A binder at this site has to cover oily aromatic and aliphatic side chains while accommodating the charged groups around them, which are costly to remove from water. The target is a nucleotidyltransferase domain-containing protein from a Deltaproteobacteria bacterium, and the binder is a nanobody. Every structure and outcome here is computed, and none rests on a binding measurement.

Target sequence: MRHIISLSSVKAIYLNREELLEELKKACEDALKKFPTIREILLFGSLARGEETGLSDIDLFIVAENLPDNPFERIKPYFDFFADRLKIGIDIIVVNPSEKENFKELLKNSLPLIVRSKEV

Starting nanobody: QVQLVESGGGLVQAGGSLRLSCAASGSTLDIYMMGWYRQAPGKERELVAAISRRGNPFYADSVKGRFTISRDNAKNTVYLQMNSLKPEDTAVYYCNFLIQSIRGGPFYLYNYWGKGTPVTVSS

Modelled complex:
């Protein structure tokens, strides 16, 4: 049976999972330069589990210090940074270190992309 | 073109309840965040409550335990259930959505604001 692909801009930008993960890691390295308060960036969701489809979003979990309490202010800078670089559907959760423990089940099969050494 | 329409505001006695709603009109939308701000006369607009696309709520300390935010993604609608209302809750309430652009890149999040619905809580 022939496979016909005609739908996803993801396929126009990224030919395979390895290409996507390489671009994602580059974007995460750039994010550390722009956002010095980032402690961790993890991949979660279907892409982390290897269950992705051509319609899957990239699901990112960002742990950072000194975040505003207002979630509108918290999310927009990080979302726009990654949206500009990846050209793909993304979903981002941004939390401070103390909030991370509330997401234990979500992160069970996550893939760490960046872990910054603790700054004292 | 996206328009936000609030409803449910009005006059209520202290201790009473109101339910605000806000719906986005337009074609299929990717609405990342929905929320409510309020502005009392002579004060800065402040965040009251927000809810993520995953359903995780946030509340300002002044409303925790009294207000409940929820969203209906199929209707592009956010709700704010306001219980145990106090005179201090008197303000114009504005809905605010963060919606991802689907036209041309980059696919940033943009703020969309309603026109506001006044809420008056009398003692």
């Amino acid at each position: 049976m022939r496979h016909i692909i005609s739908l996803s801009s993801v396929k126009a930008i990224y030919l395979n999972r390895e290409e996507l993960l390489e671009e994602l890691k580059k974007a995460c390295e750039d994010a550390l330069k722009k956002f010095p308060t980032i402690r961790e960036i993890l991949l979660f969701g279907s892409l982390a589990r290897g269950e992705e489809t051509g319609l899957s979003d990239i699901d990112l979990f960002i742990v950072a210090e000194n975040l505003p309490d207002n979630p509108f202010e918290r999310i927009k800078p990080y979302f726009d940074f990654f949206a500009d670089r990846l050209k793909i559907g993304i979903d981002i959760i941004v939390v401070n270190p103390s909030e991370k423990e509330n997401f234990k089940e979500l992160l069970k099969n996550s893939l760490p992309l960046i872990v910054r050494s603790k700054e004292v | 073109q996206v328009q936000l329409v609030e409803s449910g505001g009005g006059l209520v006695q202290a201790g009473g309840s109101l339910r605000l709603s806000c719906a986005a009109s337009g074609s299929t939308l990717d609405i990342y965040m929905m929320g409510w701000y309020r502005q009392a006369p002579g004060k800065e607009r402040e965040l009251v409550a927000a809810i993520s696309r995953r359903g995780n709520p946030f509340y300002a300390d002044s409303v925790k335990g009294r207000f409940t935010i929820s969203r209906d993604n199929a209707k592009n609608t956010v709700y704010l259930q306001m219980n145990s209302l106090k005179p201090e809750d008197t303000a114009v309430y504005y809905c605010n959505f963060l919606i991802q652009s689907i036209r041309g890149g980059p696919f940033y999040l943009y703020n969309y604001w309603g026109k506001g619905t006044p809420v008056t809580v009398s003692s």

Residues are numbered sequentially along each chain, without an antibody numbering scheme. Substitutions are always in the nanobody, and each variant is built on and compared with the best design so far.

## Gly35Pro + Phe58Tyr

Q: Gly35 in CDR1 grazes target Phe72, and Phe58 in CDR2 rests on target Asp69 and Pro71. What does Gly35Pro + Phe58Tyr do?

A: The variant is expected to be a much weaker binder and is dropped. No reliable pose emerges, so its contacts are unknown. Proline may distort the backbone, but this pair cannot assign blame.

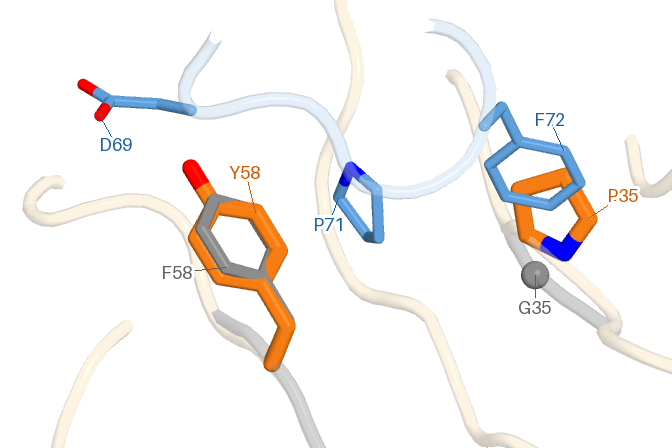
Gly35Pro + Phe58Tyr, overlaid on the earlier pose near target Asp69, Pro71 and Phe72, with old side chains gray, new ones orange and target residues blue. Here and below, any dashes link polar atoms that lie close in one sampled model; the text counts only contacts that most of the models share.

## Tyr32Leu + Asn96Ile + Leu109Lys

Q: Tyr32 in CDR1 contacts target Ile75 and Phe79 and hydrogen-bonds to Asp91 and the Ile92 backbone. In CDR3, Asn96 meets target Phe72, while Leu109 lies on target Phe79 and makes backbone hydrogen bonds to Lys76 and Asp80. What follows from Tyr32Leu + Asn96Ile + Leu109Lys?

A: Predicted binding stays about level, and nothing is kept. Leu32 retains only target Phe79, Ile96 stays on target Phe72, and Lys109 forms a salt bridge with target Asp80. Gains and lost hydrogen bonds may cancel.

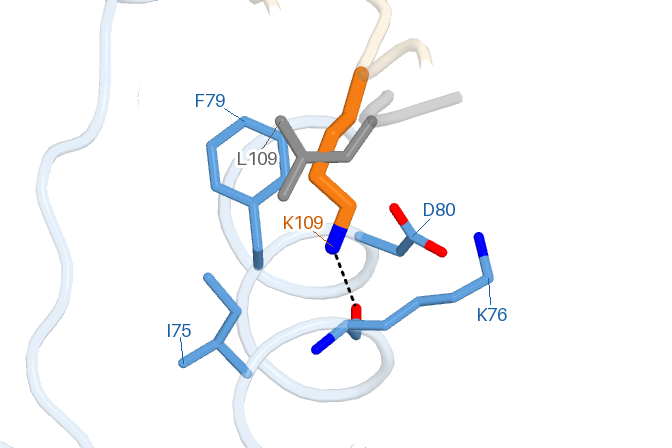
Leu109Lys beside target Lys76, Phe79 and Asp80.

## Tyr32Asn + Phe58Tyr + Leu109Met

Q: Tyr32 and Leu109 share target Phe79, and Phe58 covers target Asp69 and Pro71. How does Tyr32Asn + Phe58Tyr + Leu109Met fare?

A: It is predicted to diminish binding and is set aside. Tyr58 keeps the same partners and Met109 reaches target Ile75, but Asn32 leaves target Phe79. A small polar side chain may cover that ring poorly, though its effect is not isolated.

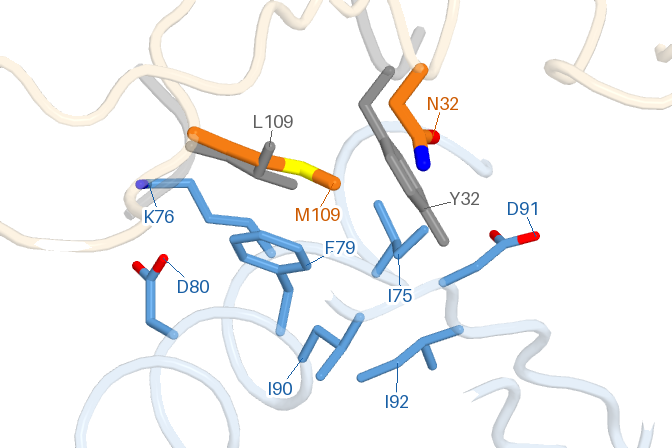
Tyr32Asn and Leu109Met near target Ile75, Phe79 and Asp91.

## Gly35Tyr

Q: Gly35 makes only glancing contact with target Phe72. What happens with Gly35Tyr alone?

A: A much weaker binder is expected, and glycine stays. The complex cannot be placed with confidence, perhaps because there is no room for a ring here.

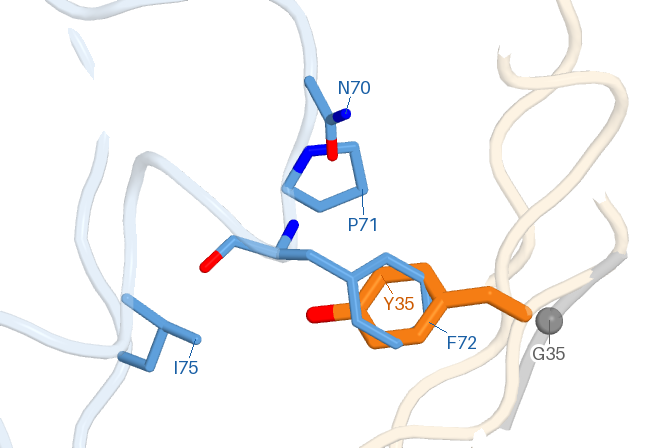
Gly35Tyr, overlaid on the earlier pose near target Pro71 and Phe72.

## Met33Leu + Pro106Arg

Q: Met33 in CDR1 sits against target Pro71 and Phe72, while Pro106 in CDR3 hardly reaches target Asp84. What is the effect of Met33Leu + Pro106Arg?

A: The pair is predicted to boost binding, and both substitutions are carried forward. Leu33 keeps the same hydrophobic partners. Arg106 forms salt bridges with target Asp80 and Asp84, hydrogen-bonds to the Asp80 backbone and lies against Ala83. Matching this acidic helix face is a plausible reason, although leucine may contribute too.

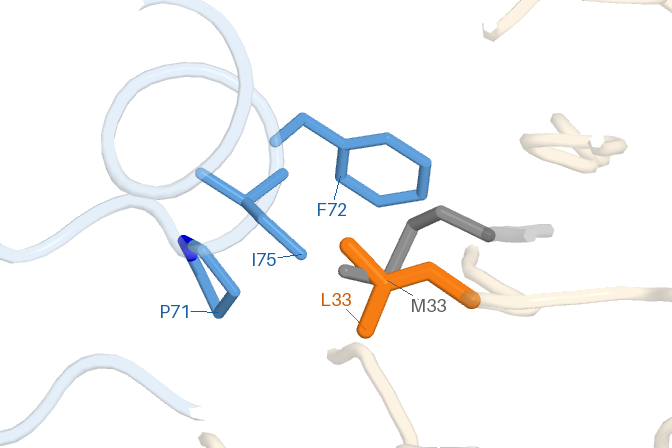
Met33Leu against target Pro71, Phe72 and Ile75.

## Arg54His + Phe107Tyr + Asn111Asp

Q: Arg54 in CDR2 touches target Phe44 and Leu106 and pairs with Asp91. In CDR3, Phe107 rests on target Ile88 and Gly89, and Asn111 skims target Phe72. What comes of Arg54His + Phe107Tyr + Asn111Asp?

A: This variant is expected to be a stronger binder and becomes the best design so far. His54 contacts target Phe44 and Ile93 and hydrogen-bonds to Asp91, while Tyr107 keeps its neighbors. Asp111 gains a salt bridge to target Lys76, which may help, but the credit cannot be divided.

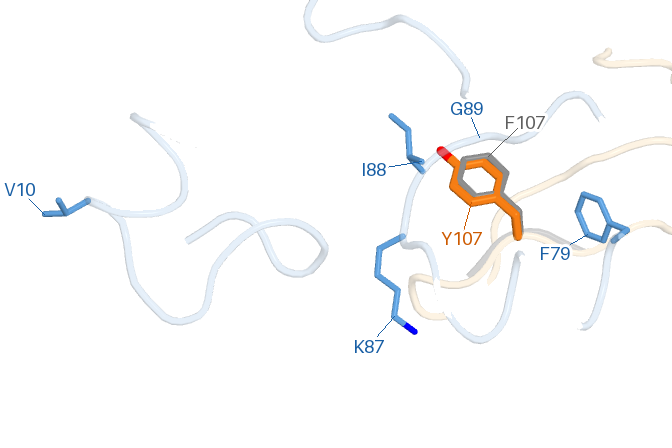
Phe107Tyr beside target Lys87, Ile88 and Gly89.

## Tyr32Leu + Asn56Phe + Gln100Arg

Q: Tyr32 now contacts target Ile75 and Phe79 and hydrogen-bonds to the target backbone from Ile90 to Ile92. Asn56 in CDR2 touches target Phe103, and Gln100 in CDR3 meets target Phe79 and the Ile90 backbone. Where does Tyr32Leu + Asn56Phe + Gln100Arg lead?

A: Little change in binding is predicted, so none is adopted. Leu32 holds only target Phe79, Phe56 stays on target Phe103, and Arg100 adds a salt bridge to target Asp57. His54 loses its hydrogen bond to target Asp91, so opposing effects may be hidden.

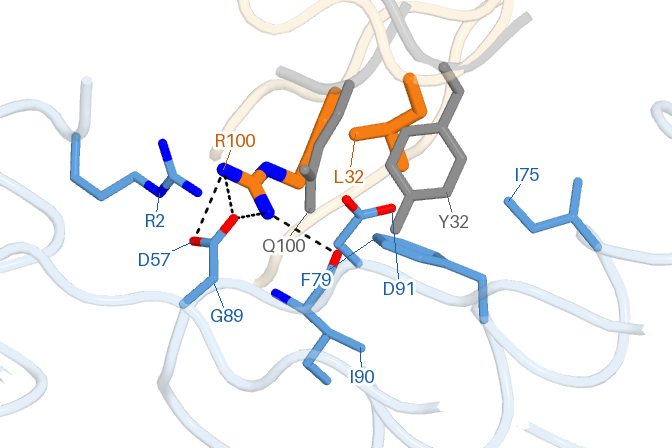
Tyr32Leu and Gln100Arg near target Asp57, Phe79, Ile90 and Asp91.

## Leu98Phe

Q: Leu98 in CDR3 lies against target Phe72 and Lys76. What does Leu98Phe change?

A: Expected binding is much the same, and leucine remains. The ring also reaches target Ile75, but the salt bridge from Asp111 to target Lys76 disappears, possibly offsetting the extra packing.

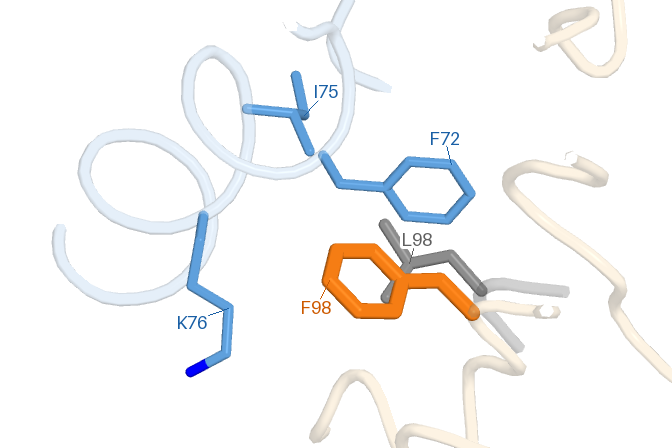
Leu98Phe among target Phe72, Ile75 and Lys76.

## Asn96Asp + Tyr107Pro

Q: Asn96 touches target Phe72, and Tyr107 covers target Ile88 and Gly89. How does Asn96Asp + Tyr107Pro compare?

A: The prediction is essentially unchanged, and the pair is not retained. Asp96 stays on target Phe72, while Pro107 adds contacts with target Phe79, Ala83, Lys87 and Ile90. Placing a charge beside an oily ring might cancel any benefit from that wider contact.

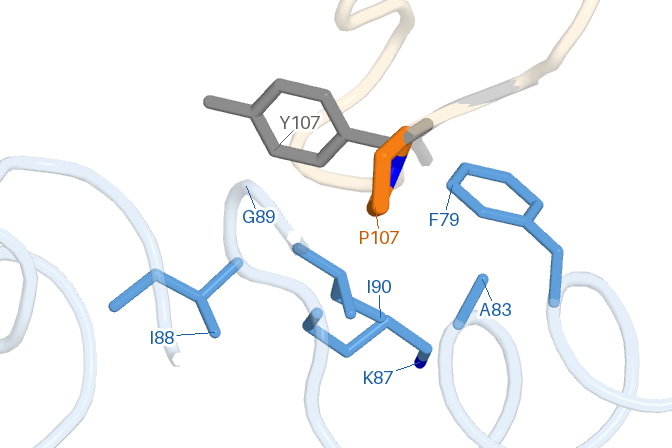
Tyr107Pro near target Phe79, Ala83, Ile88 and Ile90.

## Ala50Gly + Gly105Pro

Q: Ala50 in CDR2 brushes target Pro71 and Phe72, and Gly105 in CDR3 brushes target Lys87. What results from Ala50Gly + Gly105Pro?

A: The variant is expected to be a weaker binder and is discarded. Both positions still make only faint contact, which does not explain the result. Altered backbone flexibility is one possibility.

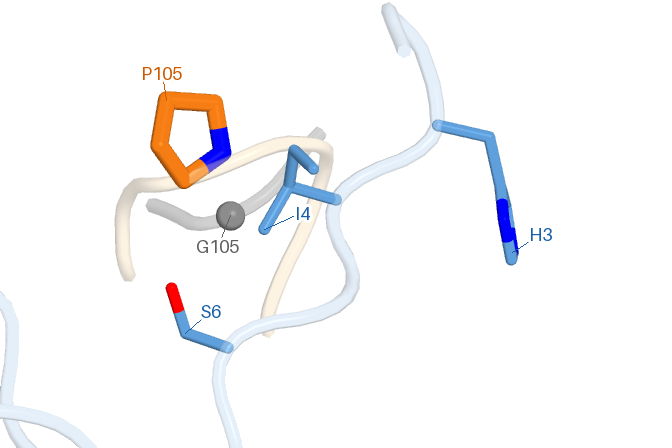
Gly105Pro near target His3, Ile4 and Ser6.

## Gly35Val

Q: Gly35 still lies just within reach of target Phe72. What about Gly35Val?

A: It is predicted to diminish binding sharply, so glycine is kept. Val35 makes no consistent target contact, and nearby Leu33 and Tyr37 both lose target Phe72. Together with the proline and tyrosine variants, this suggests that the ring needs the space glycine leaves open.

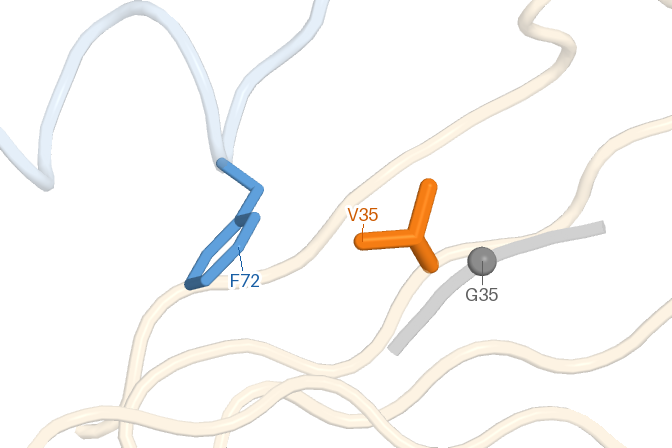
Gly35Val beside target Phe72.

## Leu33Phe + Arg106Gln

Q: Leu33 contacts target Pro71 and Phe72, and Arg106 pairs with target Asp80 and Asp84. What does Leu33Phe + Arg106Gln bring?

A: A far weaker binder is expected, and neither substitution survives. Phe33 adds target Ile75, but neutral Gln106 loses the salt bridges, and Tyr37 loses target Phe72. The missing charge is a likely cause, though crowding by Phe33 could also matter.

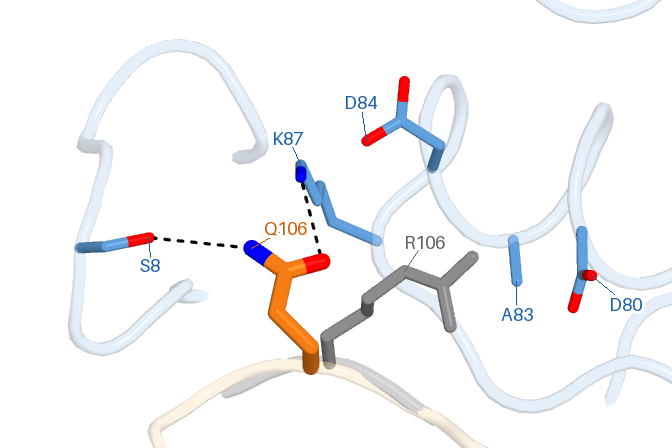
Arg106Gln near target Asp80, Ala83 and Asp84.

## Tyr32Leu

Q: Tyr32 spans target Ile75, Phe79, Ile90 and Asp91 and hydrogen-bonds to the target backbone. What does Tyr32Leu do by itself?

A: It is predicted to boost binding and is carried forward. Leu32 contacts target Phe79 and Asp91 without those hydrogen bonds. Elsewhere, Leu47 gains target Pro71, Ala50 settles on target Phe72, and Arg53 pairs with target Asp57. A smaller side chain that is still hydrophobic may let the interface seat better. In the earlier Leu32 variants, the other substitutions or the different background may have masked this benefit.

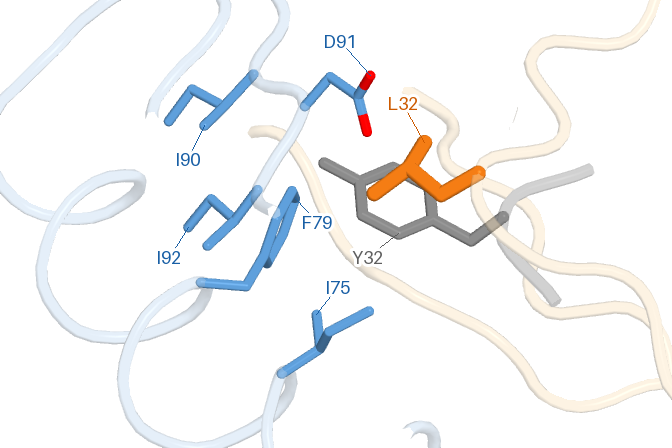
Tyr32Leu near target Ile75, Phe79 and Asp91.

## Phe58Tyr + Asn96Pro

Q: Phe58 now rests on target Pro71, and Asn96 on target Phe72. What follows from Phe58Tyr + Asn96Pro?

A: Binding is predicted to hold roughly steady, and the pair is left out. Both new residues keep the old partners, although Asp111 loses its salt bridge to target Lys76. The apparent tolerance of Tyr58 points to Gly35Pro as the problem in the first variant.

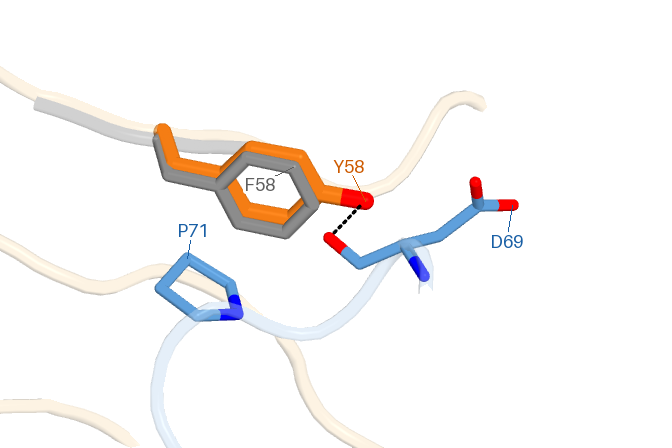
Phe58Tyr beside target Asp69 and Pro71.

## Ala50Leu + Tyr108Trp

Q: Ala50 lies on target Phe72, while Tyr108 in CDR3 scarcely touches target Phe79. How does Ala50Leu + Tyr108Trp fare?

A: Together they are predicted to diminish binding and are not kept. Trp108 remains marginal, and Leu50 contacts target Pro71 instead. Leu33 loses target Pro71 and Phe72, and Tyr37 loses its hydrogen bond to target Asn70. Extra bulk at position 50 may push these partners apart.

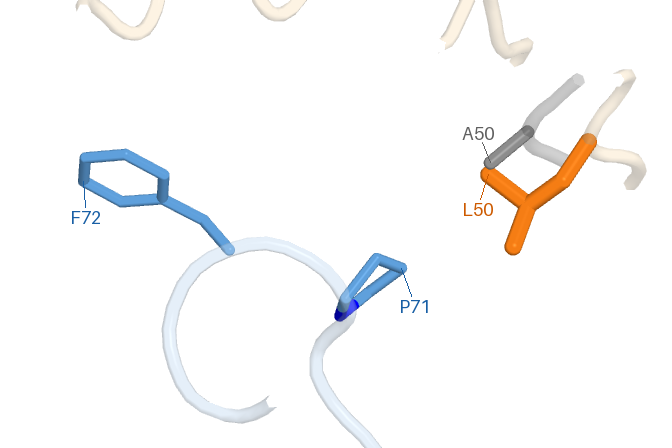
Ala50Leu beside target Pro71 and Phe72.

## Ser52Asp

Q: Ser52 in CDR2 sits against target Ile93. What is the effect of Ser52Asp?

A: No appreciable change in binding is expected, and serine stays. Asp52 only grazes target Ile93 and gains no charged partner, suggesting that this contact contributes little.

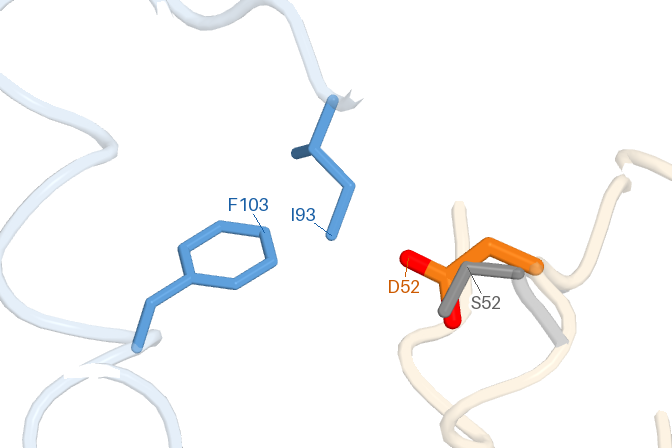
Ser52Asp near target Ile93 and Phe103.

## The final design

The best design overall carries Tyr32Leu + Met33Leu + Arg54His + Pro106Arg + Phe107Tyr + Asn111Asp. It is expected to be a much stronger binder than the starting nanobody, and its interface is modelled with confidence.

Final nanobody: QVQLVESGGGLVQAGGSLRLSCAASGSTLDILLMGWYRQAPGKERELVAAISRHGNPFYADSVKGRFTISRDNAKNTVYLQMNSLKPEDTAVYYCNFLIQSIRGGRYYLYDYWGKGTPVTVSS

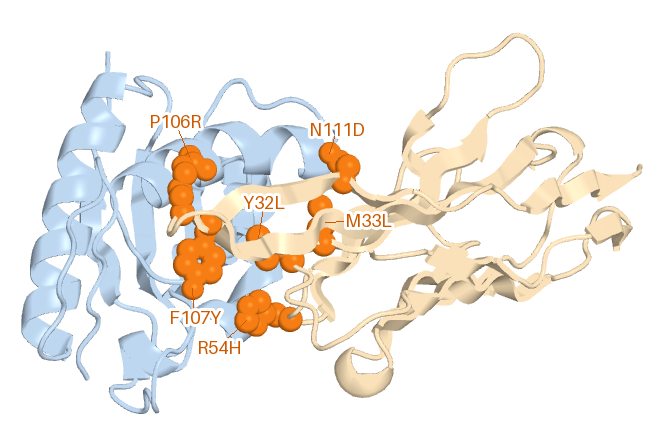
The final complex, with the target pale blue, the binder pale orange and side chains that differ from the start as orange spheres.

## What this target wants

The predictions favor a close, uncrowded fit around target Pro71 and Phe72, supplied by binder Leu33, Tyr37, Leu47, Ala50, Phe58 and Leu98, with Gly35 leaving room. At target Phe79, they favor a compact hydrophobic residue at binder position 32, where leucine is preferred to tyrosine despite losing hydrogen bonds.

Around these oily patches, the favored design matches charges: binder Arg106 with target Asp80 and Asp84, binder Asp111 with target Lys76, and binder Arg53 with target Asp57 and Asp91. Binder His54 combines a ring against target Phe44 with a hydrogen bond to Asp91. None of these pairings was tested alone.

The predictions argue most clearly against replacing binder Gly35. With less certainty, they discourage removing the charge at 106, putting a small polar residue at 32, or changing the size of Ala50. Binder positions 52, 96 and 98 appear more tolerant, and added contacts alone do not ensure stronger predicted binding.